Antibody variants against a Bacteroidota CoA-binding protein

An arginine on a helix near the C-terminus was the most distinctive residue of this site, a long, charged side chain in a patch rich in methionines, aromatics and small aliphatics. The target was a CoA-binding protein from Bacteroidota, and the binder was an antibody Fv. All structures and outcomes here came from computation, and none was measured at the bench.

Target sequence: MRESKRTLVIGATPKPERYAYMATEMLHDFGHEVIPYGIKKGAIGEFTILNEWPTDDNFDTITLYINPNIQENFYDRILALKPNRIIFNPGTENLVLTKMAQSQNIVTLEACTLVLLRTNQY

Starting Fv: VH: QVQLVQSGAEVKKPGASVKVSCKAFGYNFTKSTMHWVRQAPGQGLEWVGWIVARNGGTNYAQKFQGRVTMTRDTSISTAYMELSRLRSDDTAVYYCARESLGLLGMDIWGQGTMVTVSS VL: DIQMTQSPSSVSASVGDRVTIACRASESVRLQVNWYQQRPGKAPQLLIYAASNLQSGVPSRFSGSGSGTDFTLTINSLQPEDFATYYCQQSLPTTLTFGGGTKLEIK

Predicted structure:
Amino acid sequence: MRESKRTLVIGATPKPERYAYMATEMLHDFGHEVIPYGIKKGAIGEFTILNEWPTDDNFDTITLYINPNIQENFYDRILALKPNRIIFNPGTENLVLTKMAQSQNIVTLEACTLVLLRTNQY
Amino acid sequence: QVQLVQSGAEVKKPGASVKVSCKAFGYNFTKSTMHWVRQAPGQGLEWVGWIVARNGGTNYAQKFQGRVTMTRDTSISTAYMELSRLRSDDTAVYYCARESLGLLGMDIWGQGTMVTVSS
Amino acid sequence: DIQMTQSPSSVSASVGDRVTIACRASESVRLQVNWYQQRPGKAPQLLIYAASNLQSGVPSRFSGSGSGTDFTLTINSLQPEDFATYYCQQSLPTTLTFGGGTKLEIK
């Protein structure tokens, strides 16, 4: 049995055709505790989208579905959560945040979360 | 330019094994998964399995469990598929196909390797 | 394994026609269906990923739609180079399956 990697999905949306929605469902299906976060109100299956920034620091992974311009508003908050890993999904790649995270020994990865899950690389 | 180049055609007798190679060019081999897909003459596509280039982890279609072994050598950016205990219905073109970490789907395919199994 | 059933198995059409190819999954695959084109004697090429996203370099006359179990590939205003075999493929679980293919022939 694979150990759960508690994951914060940033950029969550109730729209099923969006990758953040698919990632939330797939993370759950693969046995990971998932917290979807975003500005949009709604749910992803059984998960209510969190609209307030989480304050605990027990996330293993933060996976990003927000573009680099939006990410600028989150640098300090993301790093304060002290995740083990930040995943930059396609279109979210950000050299500034990557270098900041690496300087704090946070693993950074440019990858599609769905691909990582399906290929047992999560 | 990004491409996959496969080893040449093979003719084998029933009961033998075949090992097909697939060499990657023009991209970071370790940031991808290599799929193997076969196609019997006049037939559709059949997924055989995948191997993760970085760590060698594999997953095979149930039909091929116990007969297929996928390996890779990251130092030469090459993936391999070995199929054992060949039978005539294994006659097919075998393709390797890349799935990058950043994109869903098999976006780059090798040219295919014809494997003919006949007595 | 999730079975993918394509229909029709073949279709004859003329240049300029609009063609729709259907793919049905034996259980929900949500949006995780890809479409491939294979010209005779050639390796397949990715057309559409995640049901509706057009791969780079693919002409806009190709489009995909659907979710759950029912998916379609649509080709508007067929061109001579579009006469090929088309495959859907699901990728929801860790194993992958292809549909049986749809051969598109010139009328």

Numbering is sequential along each chain rather than by an antibody scheme. In the starting model, heavy-chain E99 formed a salt bridge with target R118, while CDR-H3 leucines lay against target Y19, A111, L114 and V115. Light-chain R30 paired with target E25 and D29. Each variant was compared with the baseline, meaning the best design up to that point.

1. Heavy-chain H35→D, in CDR-H1, gave a predicted loss. The histidine had only grazed target R118, and with aspartate the complex could not be modelled reliably. An acid near an arginine might look attractive, but this one may have crowded the charge of heavy-chain E99 or disturbed the support for the loops. H35 stayed.

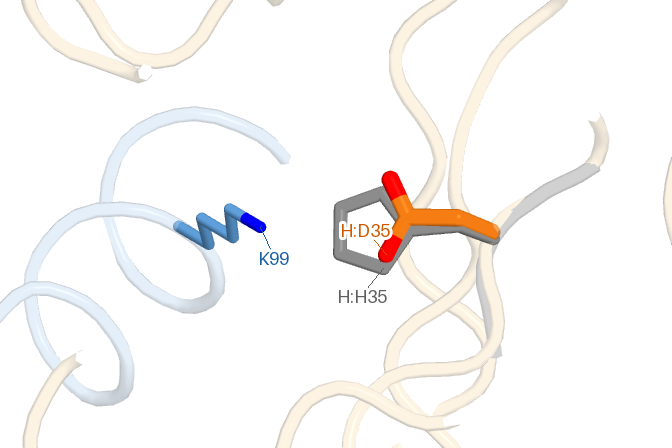
Heavy-chain H35→D with target K99, showing the old side chain in gray, the new one in orange and the target in blue. Throughout, dashed lines are the polar contacts of just the one model drawn; the text goes by what most predictions agree on, which may be fewer bonds.

2. Heavy-chain L101→F, in CDR-H3, came out as a predicted loss and was dropped. The leucine had rested on target A111 while its backbone hydrogen-bonded to the backbone of target C112. The variant had no dependable placement, so I can only infer that a rigid ring fitted poorly where the main chains ran so close.

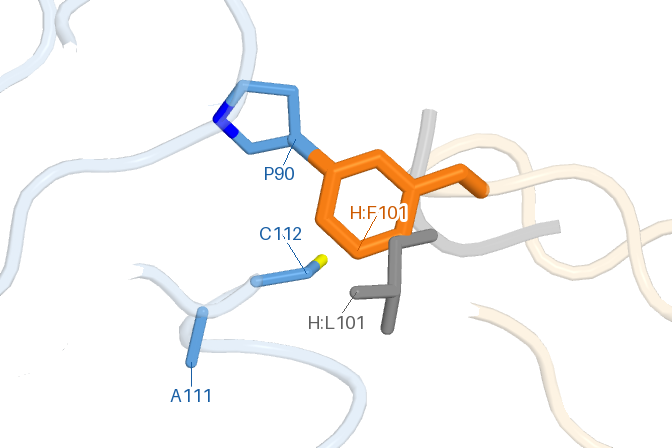
Heavy-chain L101→F with target P90, A111 and C112.

3. Heavy-chain L101→V and L103→W together produced a predicted loss. One shortened the side chain lying on target A111, and the other put a bulky indole where leucine had just brushed target C112 and V115. No trustworthy arrangement of the complex emerged, and the blame could not be divided. Neither mutation was kept.

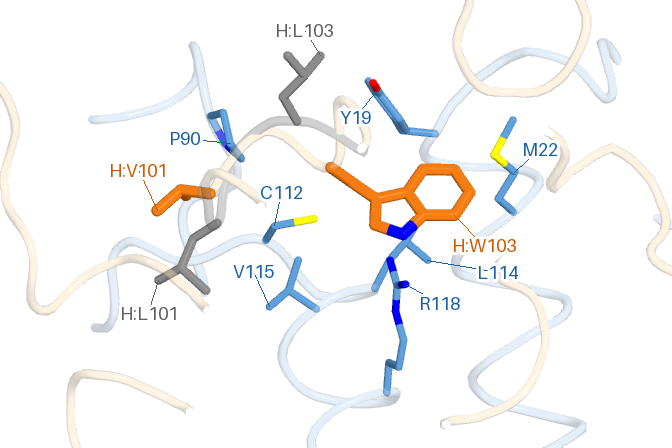
Heavy-chain L101→V and L103→W with target residues including P90, C112, V115 and R118.

4. Light-chain L31→R, in CDR-L1, brought a large predicted gain and became the baseline. Leucine had contacted target E17 and M22, whereas arginine lay along P16 and M22. Elsewhere, light-chain Q32 met target M26 and light-chain T94 met target R118. Arginine's long stem probably preserved the methionine contact while its charge suited the nearby acids, although it made no modelled salt bridge.

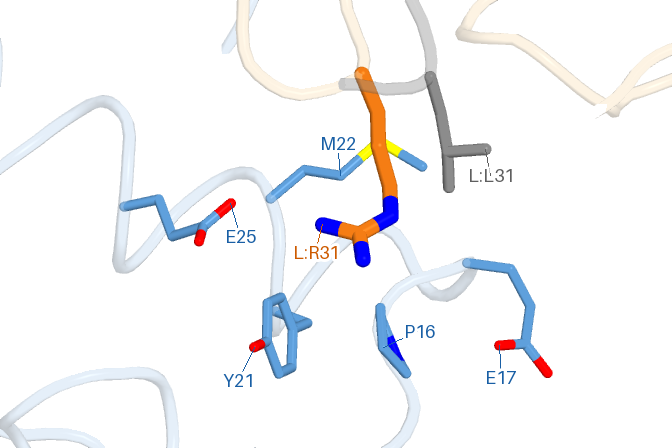
Light-chain L31→R with target P16, E17, Y21, M22 and E25.

5. With light-chain S91→Y, in CDR-L3, the result was a predicted loss. Serine had sat against target R118 and hydrogen-bonded to it through the backbone. Tyrosine kept the contact without the bond, and light-chain Q32 left target M26, although light-chain T94 gained contact with target F30. The ring likely pushed the loop out of hydrogen-bonding position, and S91 was retained.

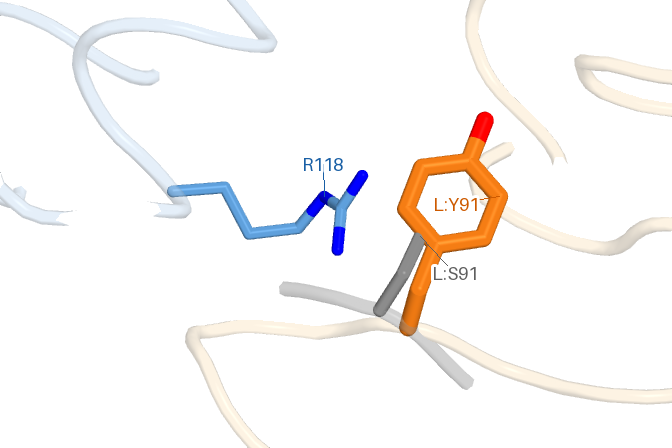
Light-chain S91→Y with target R118.

6. Heavy-chain W50→Y, in CDR-H2, led to a predicted loss. Both aromatics leaned on target T119, but the variant lacked the contact between light-chain T94 and target R118. The broader indole may have filled this corner better and steadied the neighbouring light-chain loop. Tryptophan remained in the baseline.

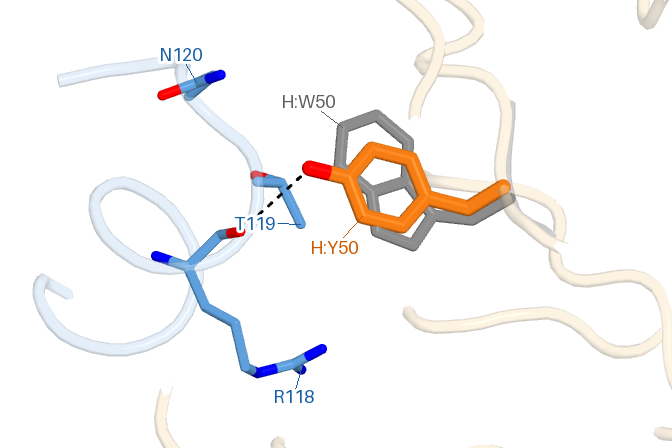
Heavy-chain W50→Y with target R118, T119 and N120.

7. Heavy-chain E99→K, in CDR-H3, caused a large predicted loss and was discarded. Glutamate had supplied the salt bridge to target R118, and the lysine variant could not be positioned with confidence. The simplest reading is that reversing the charge turned an attraction into a repulsion in the middle of the interface.

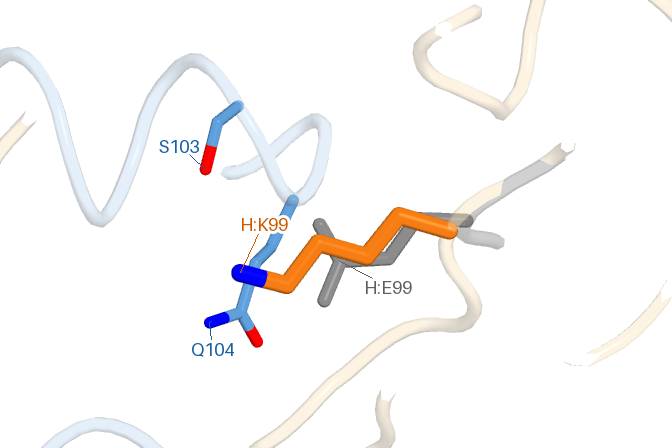
Heavy-chain E99→K with target S103 and Q104.

8. Heavy-chain G102→L with light-chain N53→D yielded a predicted gain, and both were carried forward. Glycine had scarcely reached target P90 and C112, while leucine extended onto target E110. In CDR-L2, asparagine's faint contacts with target Y19 and M22 gave way to a hydrogen bond from aspartate to Y19. Light-chain A50 also settled against that tyrosine, and light-chain T94 against target F30. Added nonpolar surface and a good hydrogen-bond acceptor could each have helped, but neither was tested alone.

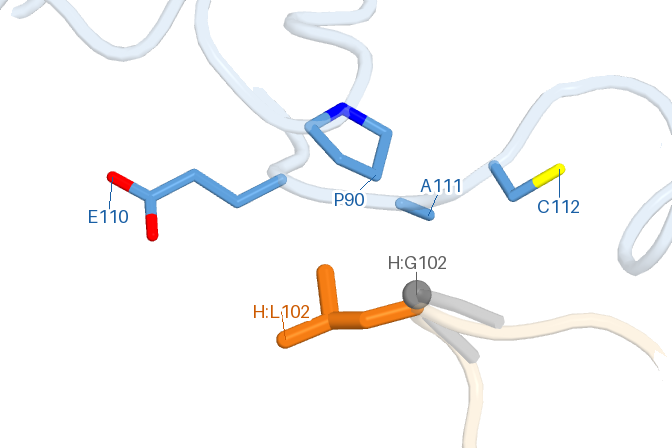
Heavy-chain G102→L with target P90, E110, A111 and C112.

9. For heavy-chain T33→S, in CDR-H1, the predicted loss was large. Threonine had nestled against target T119, and the serine variant gave no reliable model of the complex. The missing methyl group may have filled a tight space or oriented the hydroxyl, though the contacts did not explain so big an effect. T33 stayed.

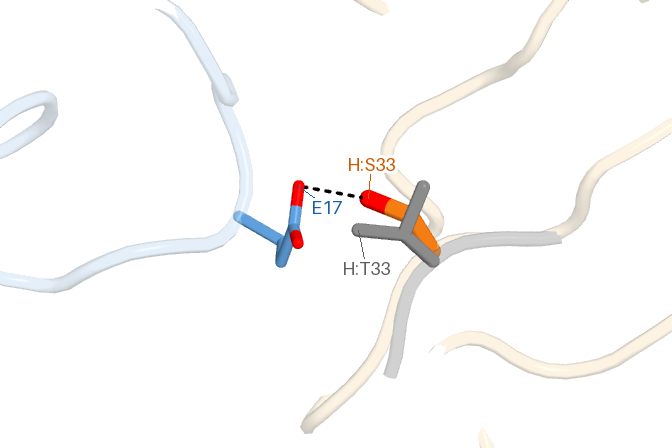
Heavy-chain T33→S with target E17.

10. Heavy-chain L104→P, in CDR-H3, entered the baseline with a predicted gain. Leucine had spanned target Y19, L114 and V115, and proline held on to V115 alone, so the contacts did not account for the result. One possibility is that proline's restricted backbone favoured a loop shape that suited the target helix.

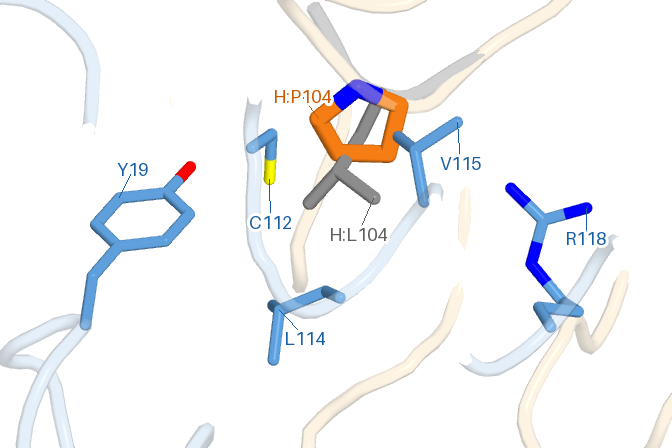
Heavy-chain L104→P with target Y19, C112, L114, V115 and R118.

11. Heavy-chain V52→G, in CDR-H2, resulted in a large predicted loss and was set aside. Valine had pressed against target Q121, whereas glycine made no lasting contact. Heavy-chain L101 also came away from target A111, and a new contact between heavy-chain E99 and target V115 did not compensate. Removing the branched side chain probably left a gap and loosened the loop.

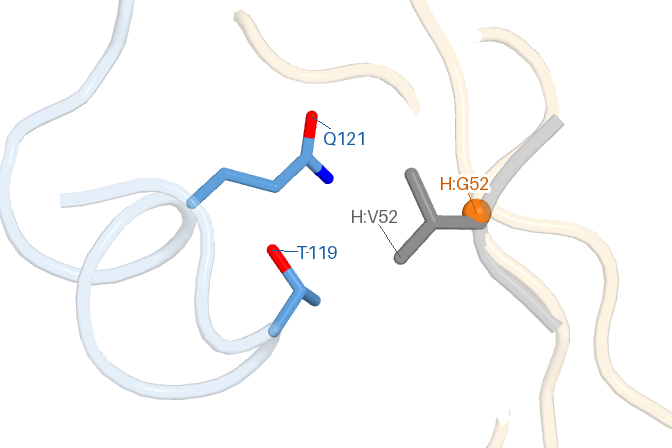
Heavy-chain V52→G with target T119 and Q121.

12. Heavy-chain L103→Q registered a predicted gain and was kept. Leucine had skimmed target P90, C112 and V115, and glutamine remained in similarly light contact with C112 and V115. Next door, heavy-chain P104 now rested on target C112. A polar residue may have suited this loosely engaged position and let its neighbour sit closer.

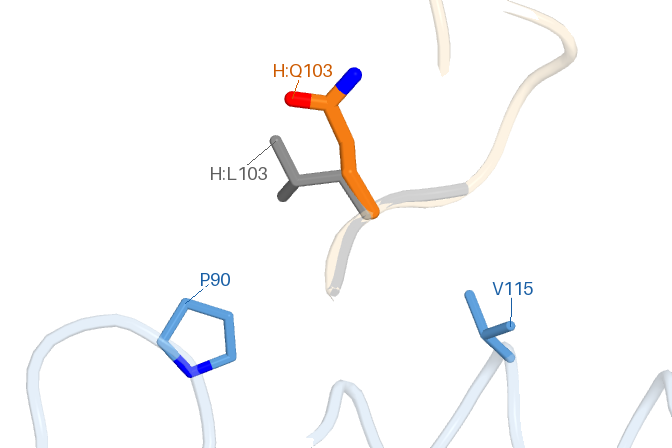
Heavy-chain L103→Q with target P90 and V115.

13. Combining heavy-chain V52→H and E99→Q gave a large predicted loss, leaving the baseline as it was. Valine had contacted target Q121, and glutamate had touched target V115 as well as pairing with R118. The variant's placement was too uncertain to read. Losing the charge was a plausible cause, consistent with variant 7, but the bulkier histidine could also have contributed.

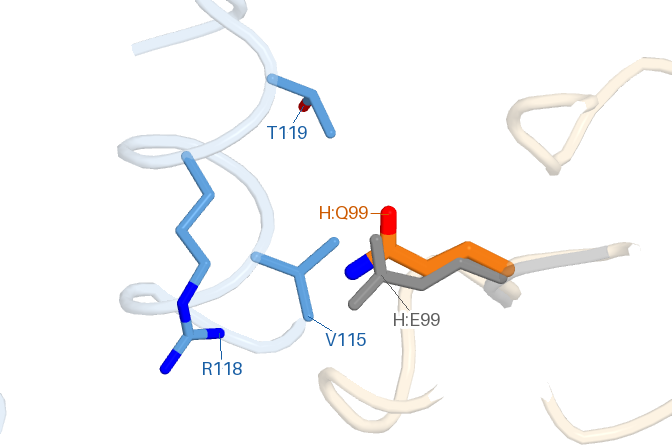
Heavy-chain E99→Q with target V115, R118 and T119.

14. Heavy-chain R54→S plus light-chain L92→F made a predicted gain, and both were adopted. In CDR-H2, serine lightly touched target Q121 where arginine had had no stable partner. In CDR-L3, leucine had hardly reached target R118, while phenylalanine lay across target M26 and D29. Light-chain Q32 gained contact with target M26 and R118, and light-chain S91 traded its backbone hydrogen bond to R118 for a side-chain one. Heavy-chain W50 lost target N120, and light-chain A50 lost target M22. Aromatic rings pair well with methionine, which may explain the gain, but the mutations were not separated.

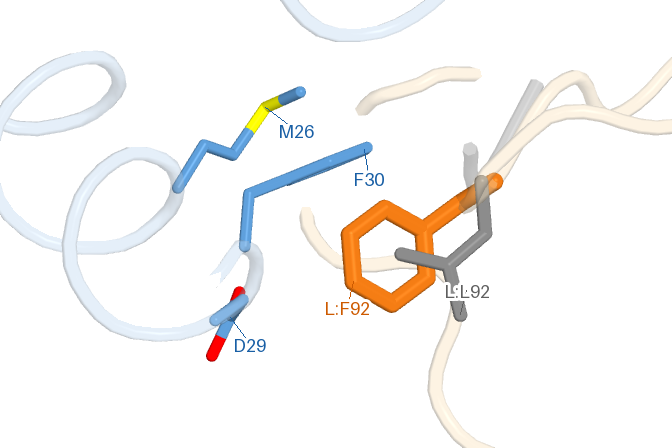
Light-chain L92→F with target M26, D29 and F30.

Variant 14 was the best design overall, with a large predicted gain over the start and a confidently modelled interface. It carried heavy-chain R54→S, G102→L, L103→Q and L104→P, together with light-chain L31→R, N53→D and L92→F.

Final Fv: VH: QVQLVQSGAEVKKPGASVKVSCKAFGYNFTKSTMHWVRQAPGQGLEWVGWIVASNGGTNYAQKFQGRVTMTRDTSISTAYMELSRLRSDDTAVYYCARESLLQPGMDIWGQGTMVTVSS VL: DIQMTQSPSSVSASVGDRVTIACRASESVRRQVNWYQQRPGKAPQLLIYAASDLQSGVPSRFSGSGSGTDFTLTINSLQPEDFATYYCQQSFPTTLTFGGGTKLEIK

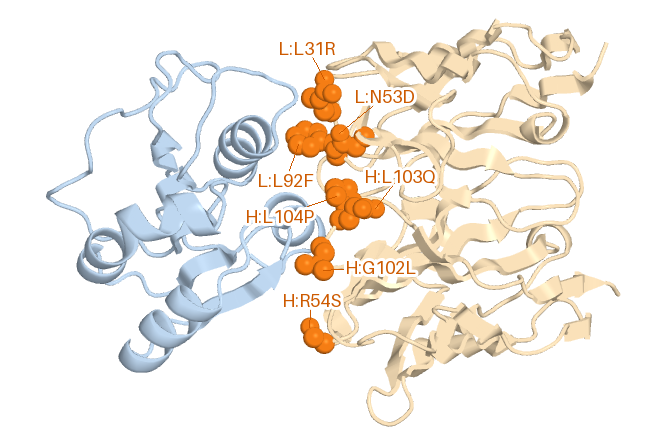
The whole final complex, with the target in pale blue, the binder in pale orange and the side chains that differ from the start as orange spheres.

The predictions favoured a binder built around target R118, with an acid at heavy-chain 99, a small hydrogen-bonding residue at light-chain 91, and light-chain Q32 and T94 alongside. Target T119 and Q121 were best covered by heavy-chain T33, W50 and V52. Along target A111 to L116, the preferred heavy-chain loop had leucines at 101 and 102, a polar glutamine at 103 and proline at 104.

On the light chain, the favoured design placed arginines at 30 and 31 by the acidic stretch around target M22. It also had an acceptor at 53 for target Y19 and an aromatic at 92 for target M26, although these, like heavy-chain L102 and S54, were only seen in paired mutations. The predictions argued against reversing the charge at heavy-chain 99, adding an acid at heavy-chain 35, putting rings at heavy-chain 101 or light-chain 91, and shrinking heavy-chain 33, 50 or 52.